Researcher: The surface in question combines a helical stretch with a patch of strands and loops, on a CULT domain-containing protein from Desulfobacterales. An 86-residue minibinder is modelled across it.

Target sequence: MQRHDHHTTAFTEHSRFPAIIGRVPLRCLKTEIENNLLTPPSAATRTGSEDEKAPEKQEALRCFRCLHPITRREEQTTVNGRHSHVFANPGGMIFEIGCFRGAPGCGHAGSPTLEFTWFDGYAWQVAVCSGCMSHLGWYYTTAGASFYGLILNRLIDAP

Starting binder: NKLQEAFDEFLKGIIEYLSKKFKVSKKVVRKFVLKLEKSGDADLLINMMMTFQQIAKGDKKGYKKNMKKLEKYIKKLEKLFKKYMN

Co-folded model of the target and the binder:
């Protein structure tokens, strides 16, 4: 029998798209939506100071898309003897990344992994702008050290 | 921490979807996903997750727009995966 209006096959309206929607546990996503998924782990609630990141706006390197403060020039550091590194991904895209000790304006997405790391011994996570979720680079960790490899043309040195 | 958990769960769904659709092992798809995360196409995965969450939230006014976005993202993901398999 071929009743192919979608109302017959799904009593859950959330399953209107292909199996990809049905494979993700919706309870986890609903919880994240209610709990400010885009908020960094240390971000304050709306009842706290709305300007916790404001004191460093003047010397910040900012997100290329939303101008959210990401890091500062004083956080620049060297890894393997260089601040700037040039890498090619499997698709042939070239990235120039800068190494930073800290980037408070970033969130970290996904579990750390060593696979395809550009820095031997460092696991990596995708680093995103905590203001707009734009991809800004990667957060690198090892047992005793960490740093951010940020895509330099995705940072704005705005006054 | 919550972003890490949400993204991990989303990626599990992506891996299962592509594995079943293209009849390849999850291990192969996992390597493809990791390569996307190491590229400028990491935005694709992030935008897909955010769009999926908006749909799951049940906002009826944005539903058509978000479903259209998700269709575009899925088509792009499938195109990239076909290229990876070749």
């Amino acid at each position: 029998m071929q009743r192919h209006d979608h109302h017959t096959t799904a009593f859950t309206e959330h399953s209107r798209f292909p199996a990809i929607i049905g494979r993700v546990p919706l309870r986890c996503l609903k919880t994240e939506i209610e709990n400010n998924l885009l908020t960094p782990p240390s971000a304050a609630t709306r009842t706290g100071s709305e300007d916790e990141k404001a004191p460093e706006k003047q010397e910040a390197l900012r997100c290329f898309r939303c101008l959210h403060p990401i890091t500062r020039r004083e956080e620049q550091t060297t890894v393997n003897g260089r601040h700037s590194h040039v890498f090619a991904n499997p698709g042939g895209m070239i990235f120039e990344i800068g190494c930073f000790r800290g980037a408070p304006g970033c969130g970290h997405a996904g579990s750390p992994t060593l696979e395809f790391t550009w820095f031997d011994g460092y696991a990596w996570q995708v680093a995103v702008c905590s203001g707009c979720m734009s991809h800004l680079g990667w957060y690198y960790t090892t047992a005793g050290a960490s740093f951010y490899g940020l895509i330099l043309n995705r940072l704005i040195d705005a006054p | 921490n919550k972003l890490q958990e949400a993204f991990d769960e989303f990626l599990k769904g992506i891996i299962e979807y592509l594995s079943k659709k293209f009849k390849v092992s999850k291990k192969v798809v996992r390597k493809f996903v990791l390569k996307l995360e190491k590229s400028g196409d990491a935005d694709l995965l992030i935008n897909m997750m955010m769009t999926f969450q908006q749909i799951a939230k049940g906002d009826k006014k944005g539903y058509k727009k978000n479903m259209k976005k998700l269709e575009k993202y899925i088509k792009k993901l499938e195109k990239l995966f076909k290229k990876y398999m070749n």

How do they meet?

Modeller: Binder helix 1 lies along target G107 to S111, and helix 2 meets target F116, W118, W124 and W138. Helix 3 runs from target H135 and M133 to L29, while helix 4 covers target F17, I20 and I21. The structures and every effect on binding come from computation, not experiment. Each variant is compared with the parent, the leading design at that point.

Researcher: Is binding to the target preserved in the K38M variant?

Modeller: Preserved and greatly improved, by prediction. In helix 2, the lysine lies against target F116, W118, W124 and W138 and hydrogen-bonds to Y140. Methionine gives up F116 and Y140 but keeps the tryptophans, adds target P90 and makes a backbone hydrogen bond to N89. A flexible, uncharged chain probably suits this aromatic patch because it avoids the cost of shielding a charge from water. This variant becomes the parent.

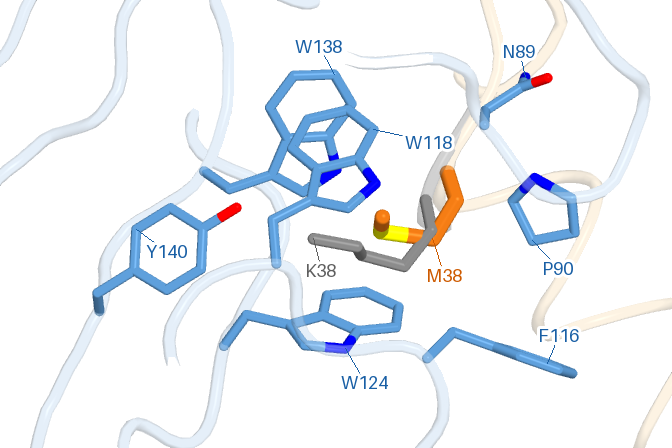
K38M among target N89, P90, F116, W118, W124, W138 and Y140, with the old side chain gray, the new one orange and target residues blue. These views use one predicted model apiece and draw its polar contacts as dashes; a bond that most other predictions lack is treated as absent in the text.

Researcher: Is K35I an upgrade or a downgrade?

Modeller: A predicted downgrade, so the parent stays. Both side chains rest against target P90 and F116 from helix 2, but binder M38 loses target W138 and binder I46 loses target V128. The branched isoleucine may disturb how its neighbours settle.

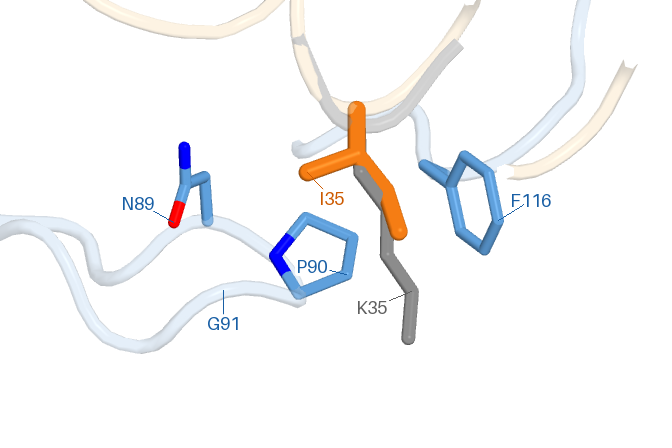
K35I beside target N89, P90, G91 and F116.

Researcher: What is the expected binding outcome of G13K+K35G+E37D+M67A?

Modeller: Probably much diminished binding, and none is kept. Position 13 has no lasting target contact either way. G35 only grazes target P90 and F116, while D37 and A67 retain their predecessors' partners. The binder moves: its Q53 gains target L37, but its E16 loses a salt bridge to target R23 and its L34 leaves target W124. Glycine could loosen helix 2, though no single replacement can be blamed.

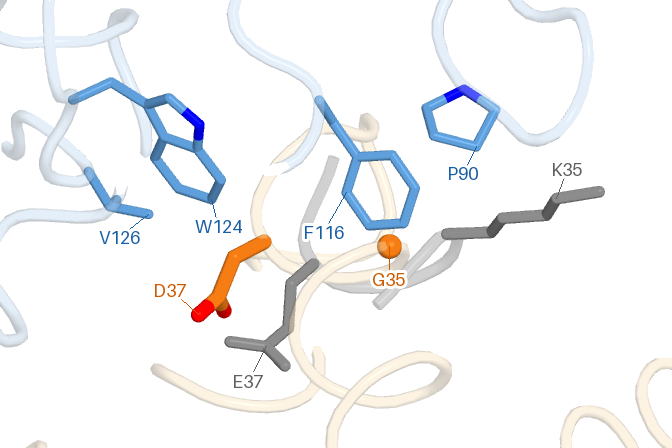
E37D and K35G near target P90, F116, W124 and V126.

Researcher: Does K31L preserve binding?

Modeller: No, predicted binding is reduced, and the lysine stays. Either side chain only brushes target E115 and F116 from helix 2, so the contacts don't explain the loss. A loose attraction between lysine and E115 is one possibility.

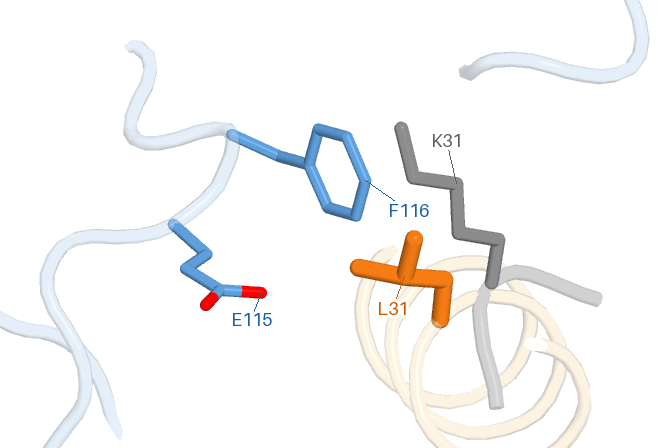
K31L next to target E115 and F116.

Researcher: For binding, is E37M an upgrade or a downgrade?

Modeller: An upgrade in the model. Like the glutamate, methionine sits against target W124 and V126, with a backbone hydrogen bond to W138. Since the partners are unchanged, the gain plausibly comes from taking a charge off a hydrophobic surface. The parent now carries E37M+K38M, side by side in helix 2.

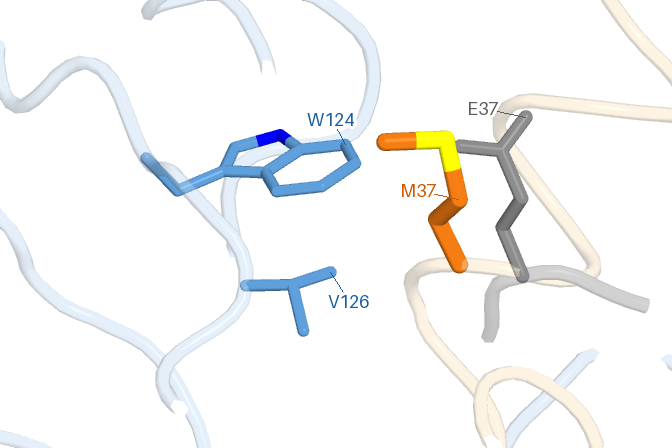
E37M against target W124 and V126.

Researcher: What is the expected outcome of L70F?

Modeller: Probably unchanged binding. In this parent, the helix 4 leucine has no persistent target contact. Phenylalanine reaches target F17 and the binder repositions, but the aromatic pairing brings no clear advantage, so the parent stands.

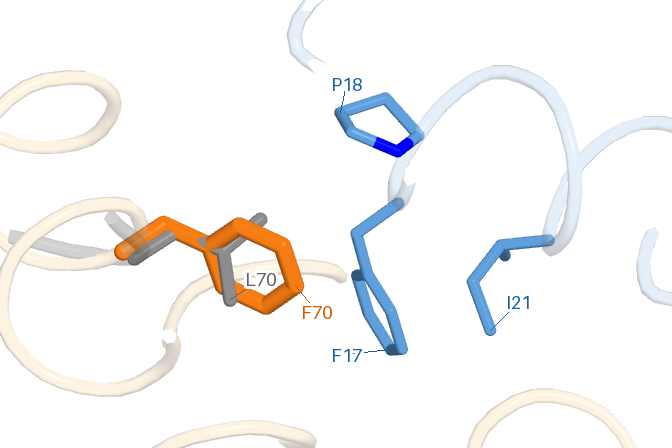
L70F near target F17, P18 and I21.

Researcher: Is binding preserved with Q53E?

Modeller: Yes, essentially preserved in the prediction. The helix 3 glutamine skims target L29 and L37, whereas glutamate settles against L29 and K30, whose charge complements it. Binder I14 also gains target I20, and binder E71 forms a salt bridge with target R16. These additions yield no net benefit, and Q53 remains.

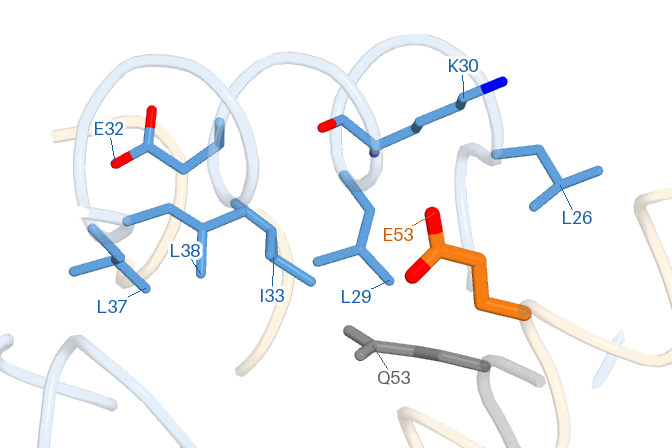
Q53E with target L29, K30, I33 and L37.

Researcher: Is F52Y an upgrade or a downgrade?

Modeller: Neither; a predicted sideways move, which isn't adopted. The phenylalanine in helix 3 touches target V24 and L26, and tyrosine touches I21 and L29 instead. One set of hydrophobic partners seems as good as the other.

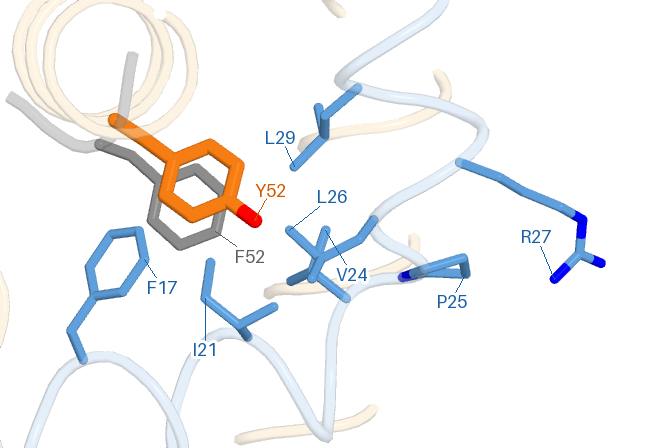
F52Y among target I21, V24, L26 and L29.

Researcher: What is expected of F52M?

Modeller: Probably unchanged binding. Methionine trades target V24 and L26 for I21, which suggests that this position doesn't need an aromatic ring. The parent keeps F52.

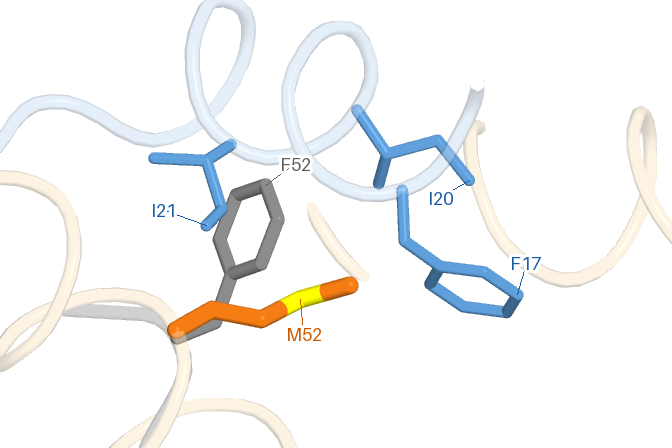
F52M near target F17, I20 and I21, with the old binder laid onto the new pose.

Researcher: Is binding preserved in the K60E variant?

Modeller: Yes, it's computed to be essentially the same. Neither side chain engages the target consistently from this spot in helix 4, which is presumably why reversing the charge matters little. The parent is unchanged.

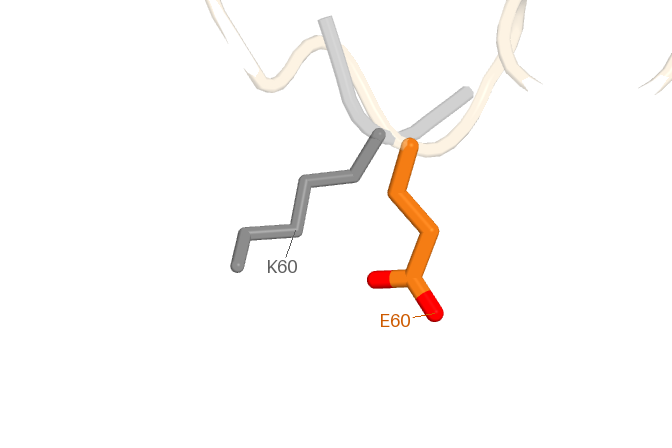
K60E, with the old binder laid onto the new pose and no target residue close enough to draw.

Researcher: Is Q4E+K35I+S39G+L70F an upgrade or a downgrade?

Modeller: A predicted upgrade, and all four enter the parent. In helix 1, E4 keeps the glutamine's contact with target G110 and hydrogen bond to Q125, but lets go of S111. I35 retains target P90 and F116. In the loop after helix 2, serine rests on target N89, while glycine lightly touches N89, F95, H135 and W138. F70 reaches target F17 and I20, where leucine has no regular partner. Binder M38 also recovers its backbone hydrogen bond to target N89, absent from the outgoing parent.

Glycine may let the loop fit more closely, but the credit can't be assigned. On earlier parents, K35I alone is predicted to hurt and L70F alone to be neutral, so either their surroundings matter or the other replacements carry them.

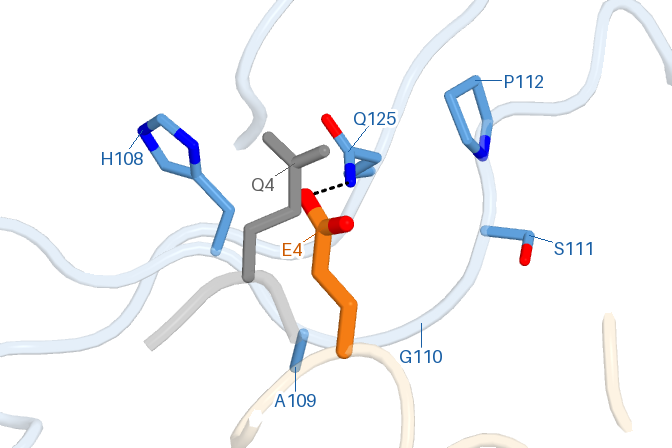
Q4E beside target G110, S111 and Q125.

Researcher: What is the expected outcome of E5R?

Modeller: Probably unchanged binding, so E5 stays. Neither residue holds a target contact from helix 1. The binder shifts, bringing its F10 and I14 onto target F17, while its Y17 leaves target I20 and its M67 leaves target F17. The exchange appears to even out.

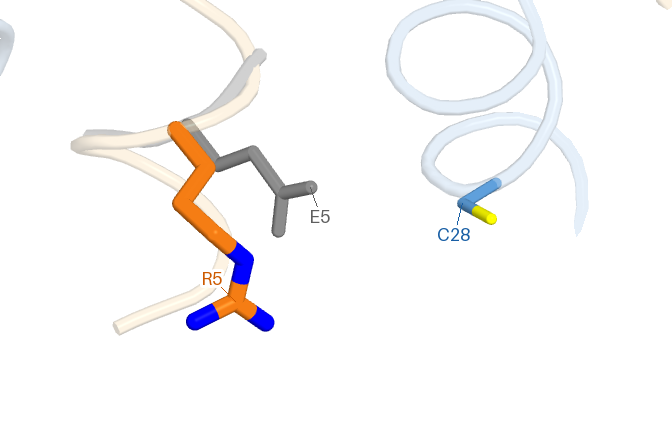
E5R near target C28.

Researcher: Does I74L preserve binding?

Modeller: Yes, essentially, in the model. In helix 4, isoleucine contacts target I20 and leucine contacts F17 instead. Binder F52 loses target V24, and binder M67 loses target F17. This hydrophobic stretch seems to accept either shape, and the parent retains I74.

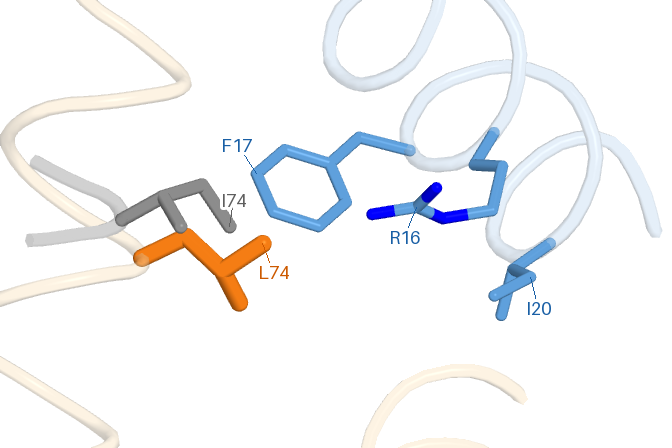
I74L beside target R16, F17 and I20.

Researcher: Is F52I an upgrade or a downgrade?

Modeller: Neither, by prediction. In this parent, phenylalanine touches target I20, I21, V24 and L29, and the smaller isoleucine keeps all but I20. Binder E5 and E9 gain salt bridges to target R27 and R23, respectively, without any overall advance. It isn't carried forward.

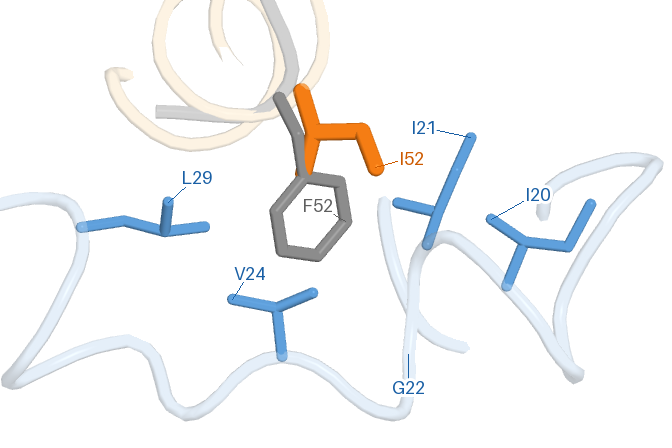
F52I among target I20, I21, V24 and L29.

Researcher: What is expected of F52Y on this parent?

Modeller: Probably unchanged binding. Tyrosine holds target V24 and L29 and swaps I20 and I21 for L26, while binder F70 loses target I20. As with methionine and isoleucine, a sizeable nonpolar surface appears sufficient here. F52 stays.

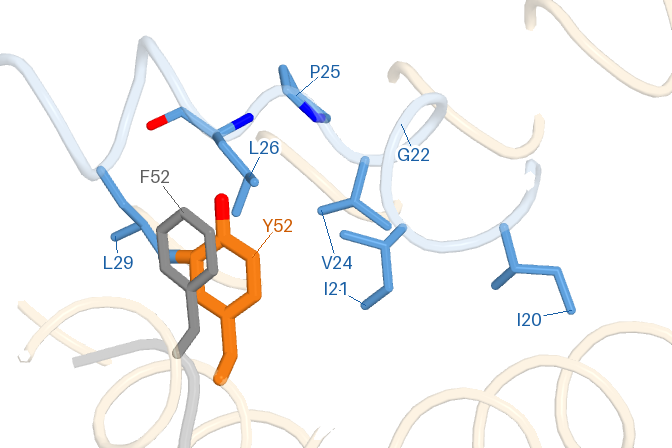
F52Y with target I20, I21, V24, L26 and L29.

Researcher: Is binding preserved in the L3Y variant?

Modeller: No, predicted binding is greatly reduced. The helix 1 leucine nestles among target L37, G107, H108, A109 and M133, and tyrosine keeps only A109 and M133. The binder is displaced: its Q53 loses target I33 and its M67 loses target F17, although its Y17 and I74 pick up F17. The long, rigid ring is likely too bulky for this pocket. The parent keeps L3.

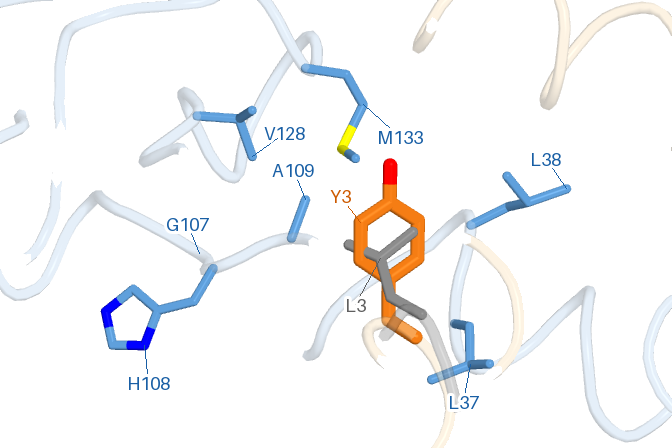
L3Y among target L37, G107, H108, A109 and M133.

Researcher: Is M67I an upgrade or a downgrade?

Modeller: Neither; a sideways move in the prediction, leaving the parent as it is. Methionine leans on target F17 from helix 4, while isoleucine makes only glancing contact with F17 and I21. That contact therefore seems to contribute little.

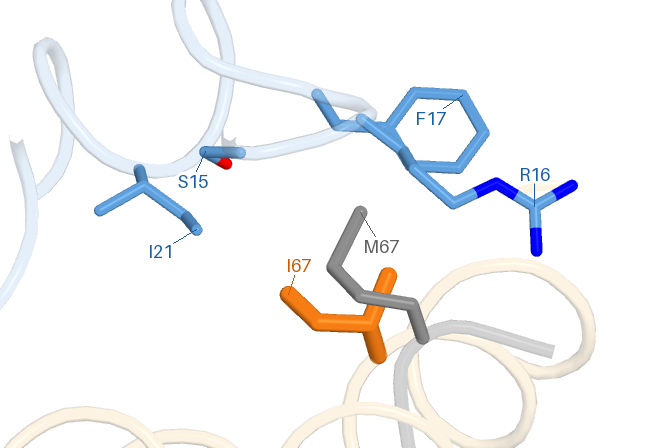
M67I near target F17 and I21.

Researcher: Which design is best overall?

Modeller: The one carrying Q4E+K35I+E37M+K38M+S39G+L70F. It is predicted to bind far better than the starting design, with a confidently modelled interface.

Final binder: NKLEEAFDEFLKGIIEYLSKKFKVSKKVVRKFVLILMMGGDADLLINMMMTFQQIAKGDKKGYKKNMKKFEKYIKKLEKLFKKYMN

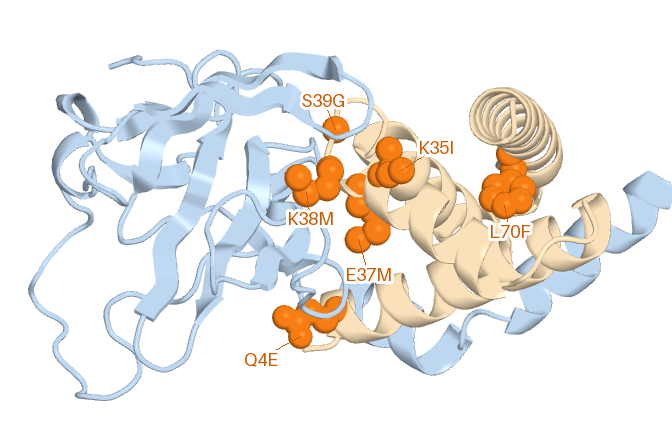
The whole final complex, with the target pale blue, the binder pale orange and side chains that differ from the start as orange spheres.

Researcher: What does this target want from a binder?

Modeller: The predictions favor uncharged, flexible side chains against the target's tryptophans. Methionine at binder position 38 gives the largest gain from a single replacement, and methionine at 37 adds to it. They also favor leucine at binder position 3, in the pocket by target A109 and M133.

Other contacts persist from start to finish, though no replacement tests them. Binder F7, L34 and I46 supply hydrophobic surface, binder D8 hydrogen-bonds to target S111, and binder D43 pairs with target R154 and the backbone of H135.

Binder positions 52, 67, 70 and 74, facing the target's helical stretch, accept more than one hydrophobic shape. Charge reversal is tolerated at 5 and 60, which lack direct contacts.

The predictions argue against tyrosine at binder position 3, charged side chains at 37 and 38, and leucine in place of K31. Isoleucine at 35 is supported only alongside Q4E+S39G+L70F. Extra salt bridges at the edge of the interface, or hydrophobic replacements made indiscriminately, are not enough to improve predicted binding.